Designing a minibinder against a HotDog ACOT-type domain protein

The target is a HotDog ACOT-type domain-containing protein from Lactobacillaceae.

Target sequence: MDNIFFKRQMADYFVTPSMLNHMNITHGGTILYNIDSAMGIFANSYCHSRTLTGRIDKFIFHKKSYVGDHINFCITLLKTTSKTLTIYAEVNRLSLNSSDMELIGEAVFTYVVVDKNLEPIIGAIKPYKLTNTKEISYVKAIKKRFGIN

Starting binder sequence: SRERAERKAYYERKMYFYMGEVRSFYSQLQAVRNSPDDSAAARRRAAELKRKLHAAKRMLAKYIALVMQ

Structure prediction before any mutation:
Amino acid sequence: MDNIFFKRQMADYFVTPSMLNHMNITHGGTILYNIDSAMGIFANSYCHSRTLTGRIDKFIFHKKSYVGDHINFCITLLKTTSKTLTIYAEVNRLSLNSSDMELIGEAVFTYVVVDKNLEPIIGAIKPYKLTNTKEISYVKAIKKRFGIN
Amino acid sequence: SRERAERKAYYERKMYFYMGEVRSFYSQLQAVRNSPDDSAAARRRAAELKRKLHAAKRMLAKYIALVMQ
């Protein structure tokens, strides 16, 4: 059975003219907004509960994005605790002129499971267990690269 | 002017239409590529989707340029 919390493609968008500044460069916040939204939905789907962004652990801009780019997220759950989820995303683009996906950024965010009063809930998160060796290797490499226990 | 604004709105509608086409053909192409089906029919379908994706990207580029002029 496939792990839908490993390299899940979701929440794509296109860079539109309205996302550009006066210099025709995409605002860096555009990617942050979209990945936070995607990861929040991802976190909610794992927990079946409300979550809030607790921390932006790391975001790396490898390359710029330009109008017409098709931005895709490849999202993986790295770990859970009693009240948090740590989530990784590859940020990839398909340009108008390319047939190949290009990595343009990486993100690691931590989400907190909360109740209706926005207070953390302890123990609401099912344990995250990986058994597939390729999935374990991928997650382990990311955790090492980003200093995540 | 009103005419210019209506023309830009038309170009924007076309831009969003072709964004939808690009998204759809890319999704279908990835589904074929990720399938274990390696038949000649599967390869022909992938080639067709790649051609459609390329055509949609050309139209998208056209309408992006028209929106931005």

Every structure and every effect on binding described here is computed rather than measured.

On the binder's first helix, M15 rests against target P17, and Y16 against target T16. Following M15E/Y16F, how does the variant compare with its parent, the best design so far? It is predicted to bind far worse, so the starting design remains the parent. No reliable bound structure emerges. A charge beside the nonpolar proline ring may be costly, but its effect cannot be separated from the loss of the tyrosine hydroxyl.

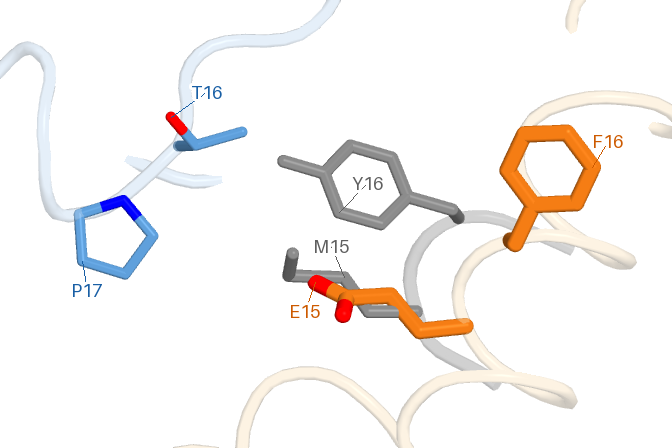
M15E/Y16F is shown near target T16 and P17, with old side chains in gray, new ones in orange and target residues in blue. Dashes in these pictures mark polar contacts in a single prediction; a bond that most other predictions lack is treated as absent in the text.

Binder Y26 lies against target L94 and M101, while K57, on the second helix, touches target L96 and hydrogen-bonds to the backbone of S95 and S98. Would Y26D/K57H be a step backward? Yes, predicted binding worsens sharply, and the parent stays. The binder can no longer be placed with confidence. Aspartate probably suits the greasy patch poorly, and histidine may not reach the loop backbone as lysine does.

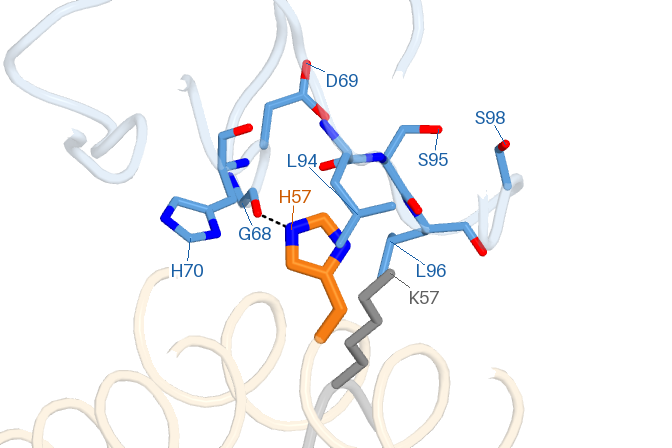
K57H is shown with target residues including H70, S95, L96 and S98.

Near the end of the second helix, binder V67 and M68 both touch target P17, and M68 also meets the target's own V67. What happens to predicted affinity with V67Y/M68Y? It falls, and the variant is set aside. Y67 still touches target P17, but Y68 keeps only target V67. The two rings may fit here less well than the aliphatic side chains they replace.

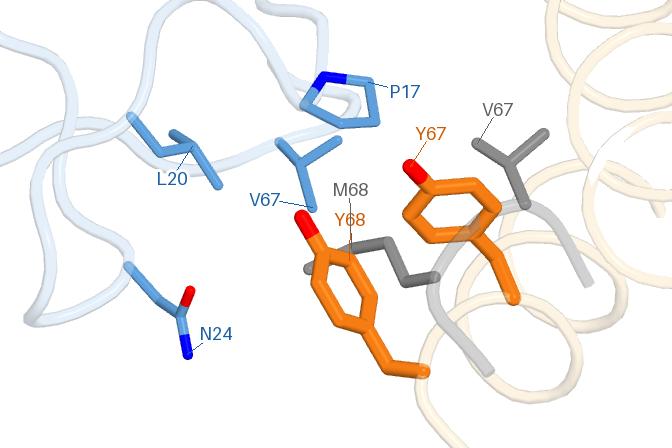
V67Y/M68Y is shown with target P17, L20, N24 and V67.

Binder L60 sits against target F14 and L96. Does L60K/M68Q, which also replaces the methionine beside target P17 and V67, improve binding? No, the variant is predicted to bind worse. K60 trades its nonpolar contacts for a hydrogen bond to the backbone of target G68, and Q68 only grazes target V67. Binder R23 and R33 gain hydrogen bonds to the target backbone, but these apparently do not repay the lost packing.

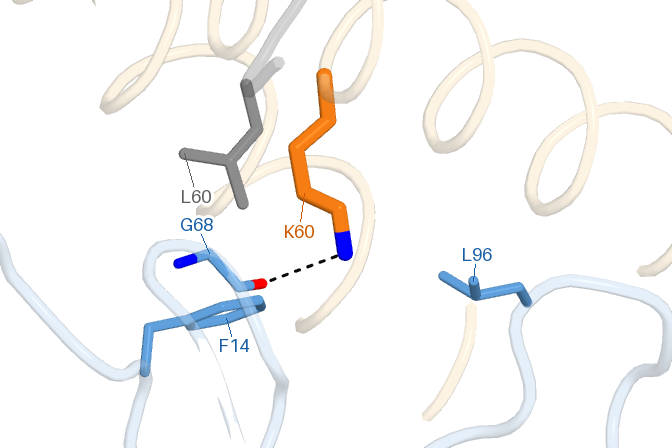
L60K is shown with target F14, G68 and L96.

Binder R23 forms a salt bridge with target D12 and leans on F14 and H70, while binder A61 just brushes target L96. How does R23M/A61I compare with the parent? Its modelled binding is much weaker. I61 settles against target L96, and M23 still touches target D12 and F14, but it loses H70 and the salt bridge. The missing charge pair is a plausible cause, though extra bulk at position 61 could also contribute.

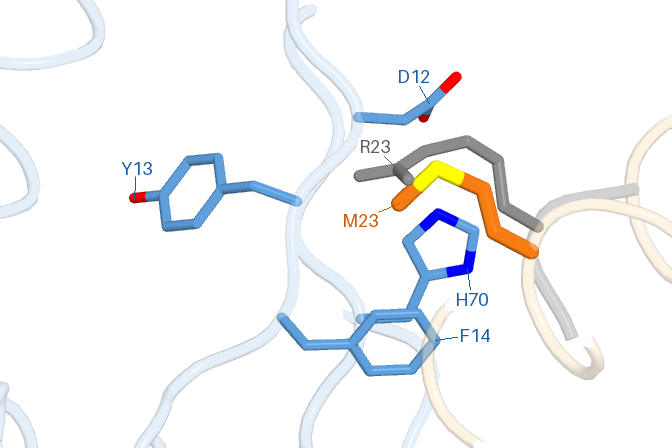
R23M is shown with target D12, Y13, F14 and H70.

The parent still covers target P17 with V67 and M68, the latter also reaching target V67. Would V67D/M68S set the binder back? Yes, predicted binding drops steeply, and neither substitution is kept. The complex is too uncertain for its contacts to be read. Short polar side chains probably make a poor cover for this nonpolar spot.

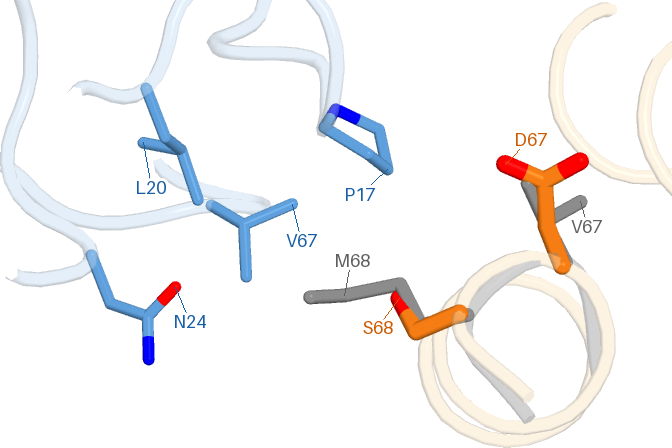
V67D/M68S is shown with target P17, L20, N24 and V67.

Binder V22 touches target F14, next to R23 and its salt bridge with target D12. How does predicted affinity respond to V22W/R23E? It declines, leaving the parent unchanged. W22 spreads across target F14, H70 and L94, and E23 hydrogen-bonds to H70. However, the salt bridge is gone, binder Y26 loses target M101, and binder K57 loses its bond to target S95. An acid near the target's aspartate may be unfavorable, or the tryptophan may shift the helices.

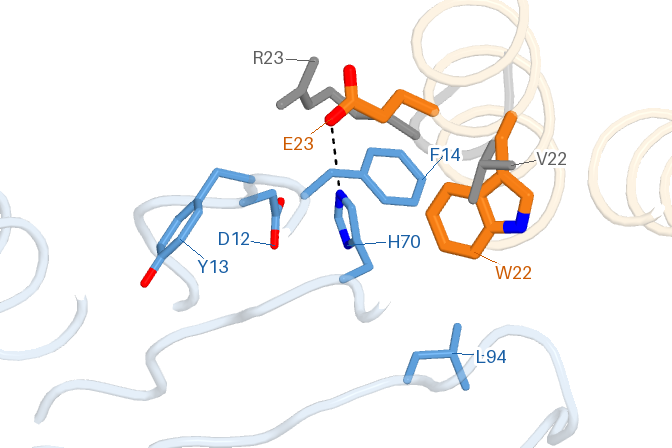
V22W/R23E is shown with target D12, Y13, F14, H70 and L94.

Binder Y26 contacts target L94 and M101, and K57 holds the target loop at S95, L96 and S98. Does Y26W/K57Q make the binder bind better? Yes, predicted binding goes up greatly, and this variant becomes the parent. W26 and Q57 keep their predecessors' partners, including the backbone hydrogen bonds. The new contacts come from binder R33, which hydrogen-bonds to the backbone and side chain of target S99 and forms a salt bridge with D100. The pair may seat the binder better against this loop, though neither substitution can be credited alone.

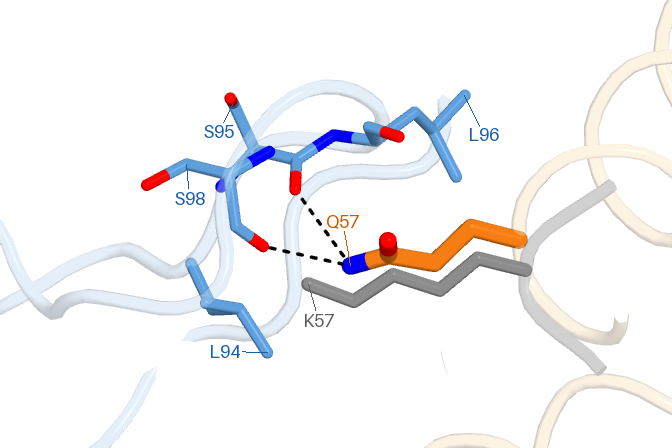
K57Q is shown with target L94, S95, L96 and S98.

In this parent, R23 pairs with target D12, and R33 engages target S99 and D100. Following R23F/R33H, how does binding compare? It is predicted to be worse, so both arginines stay. F23 lies against target D12, F14 and H70 but cannot form a salt bridge, and H33 makes no lasting contact. Losing the charge pairs is the likely cost.

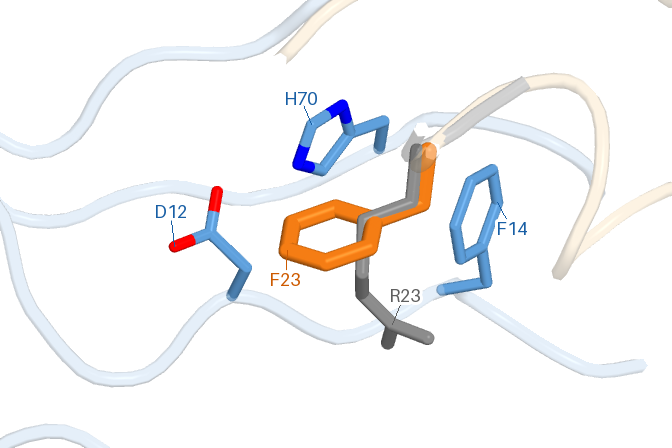
R23F is shown with target D12, F14 and H70.

Binder K50 touches target S99, and Q57 bonds to the backbone of target S95 and S98. Would K50R/Q57T lose ground? Yes, computed binding worsens greatly, and the parent is retained. R50 finds no stable partner, T57 keeps only the contact with target L96, and binder R33 lets go of target S99 and D100. Threonine may be too short to reach the backbone, loosening the hold on the whole loop.

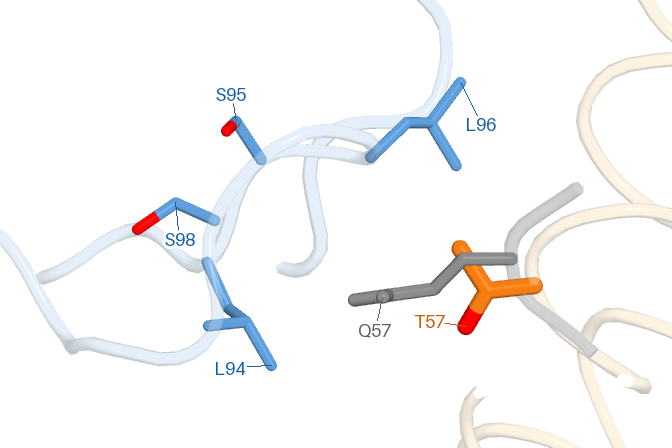
Q57T is shown with target L94, S95, L96 and S98.

Binder M19 rests on target F14 and T16, and farther along the same helix R33 holds target S99 and D100. What does M19W/R33Q do to predicted affinity? It lowers it, and the variant is dropped. W19 reaches target D12, Y13 and F14 and hydrogen-bonds to H70, but binder V22 and R23 lose target F14, and Q33 has no consistent contact. The large ring may displace its neighbors, or its gains may be outweighed by the missing arginine.

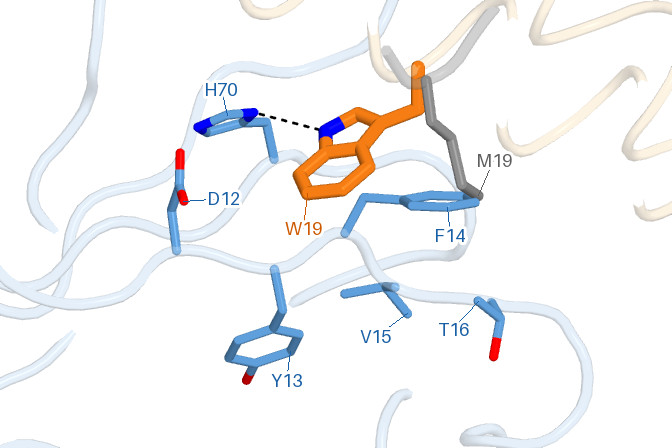
M19W is shown with target D12 through T16 and H70.

Binder L53 sits beside target S99. How does M19K/L53H, which also replaces the methionine on target F14 and T16, measure up to the parent? It is expected to bind far worse and is not carried forward. With no dependable arrangement of the complex, the cause is uncertain, although burying a lysine's charge against the target could be expensive.

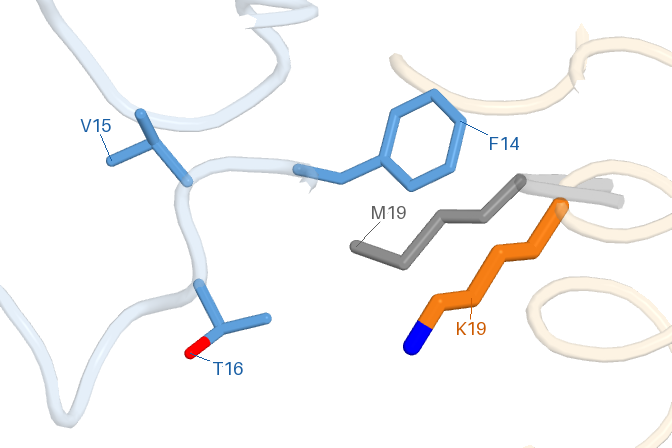
M19K is shown with target F14, V15 and T16.

The parent's M19 touches target F14 and T16, and its W26 touches target L94 and M101. Does M19G/W26F strengthen binding? Yes, predicted binding improves, and this variant becomes the parent. F26 keeps the same partners, while the backbone of G19 hydrogen-bonds to target H70. Binder M15 and Y16 pick up target F14 as V22 and R23 release it. Removing a side chain may let the helix approach more closely, though the smaller ring at position 26 could share the credit.

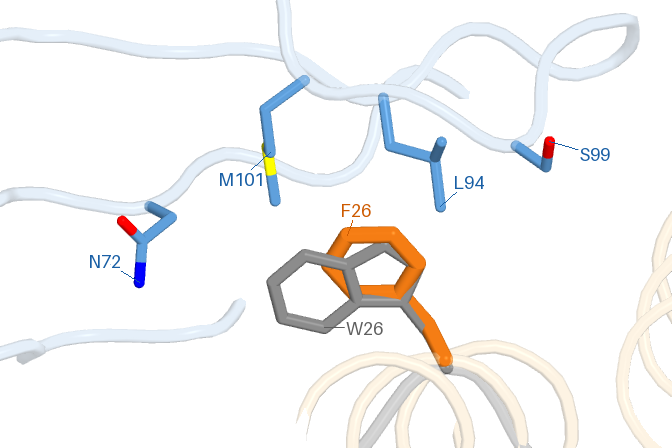
W26F is shown with target N72, L94, S99 and M101.

Binder L29 only skims target S99, and M68 lies on target P17. Would L29A/M68R be a step backward? Yes, modelled binding weakens, so the parent stands. A29 makes no persistent contact, while R68 keeps target P17 and adds a hydrogen bond to N24. Binder V67 loses target P17, however, and R33 loses its bond to the side chain of target S99, which may outweigh the gain.

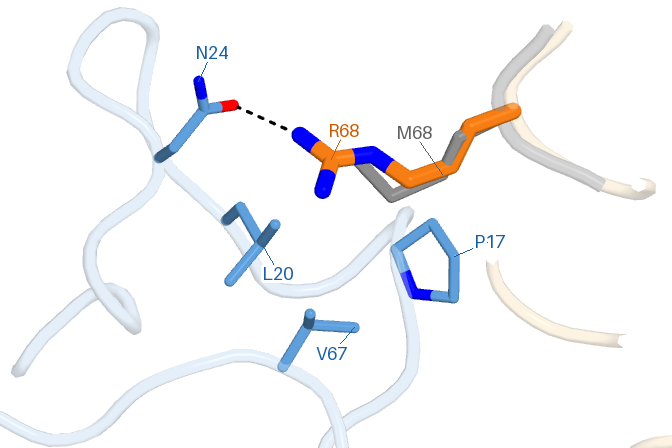
M68R is shown with target P17, L20, N24 and V67.

Binder Q57 bonds to the target backbone at S95 and S98, and A61 lightly meets target L96. Which way does predicted affinity move with Q57F/A61E? It falls a long way, and the variant is discarded. F57 lies along target L94, S95 and L96, and E61 touches L96, which binder L60 no longer reaches. Phenylalanine cannot supply glutamine's hydrogen bonds, and an acid beside a leucine may add to the penalty.

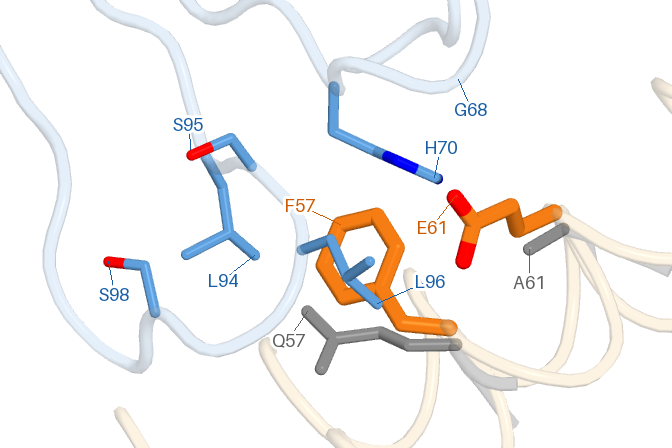
Q57F/A61E is shown with target G68, H70, L94, S95, L96 and S98.

Binder F26 covers target L94 and M101, and L53 touches target S99. Does F26L/L53M give a better binder? No, it is predicted to bind worse, and the parent is kept. L26 retains both partners and M53 adds target L94, while binder R33 loses its bond to the side chain of target S99. These small contact changes do not clearly explain the result, though a ring may fill the patch better than leucine does.

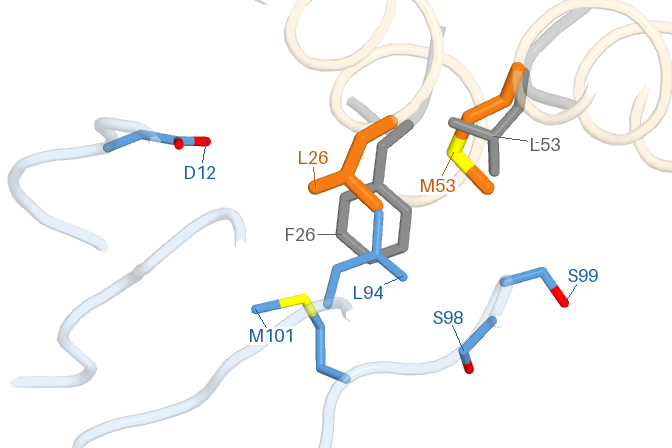
F26L/L53M is shown with target D12, L94, S98, S99 and M101.

The best design overall carries M19G/Y26F/K57Q relative to the start. It is predicted to bind far better than the starting design, and its interface is modelled with confidence.

Final binder sequence: SRERAERKAYYERKMYFYGGEVRSFFSQLQAVRNSPDDSAAARRRAAELKRKLHAAQRMLAKYIALVMQ

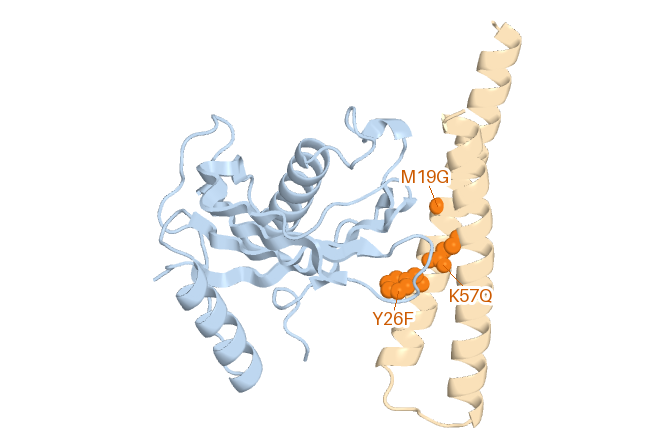
The final complex is shown with the target in pale blue, the binder in pale orange and the M19G/Y26F/K57Q substitutions as orange spheres.

The predictions favor a binder that holds the target loop from S95 to D100 with polar side chains. Glutamine at binder position 57 bonds to the loop backbone, and arginine at 33 engages target S99 and D100. Beside them, the preferred designs place an aromatic ring at binder position 26 against target L94 and M101, with phenylalanine doing best when paired with glycine at 19, whose backbone meets target H70. They also keep arginine at 23 near target D12.

The rest of the favored interface is mostly nonpolar packing: binder M15, Y16 and L60 around target F14, binder I64 on target V67, and binder V67 and M68 on target P17. The predictions argue against adding charges at these nonpolar contacts, replacing either arginine, or putting histidine, threonine or phenylalanine at position 57. Because every variant changes two residues, these preferences are inferred from pairs rather than established one position at a time.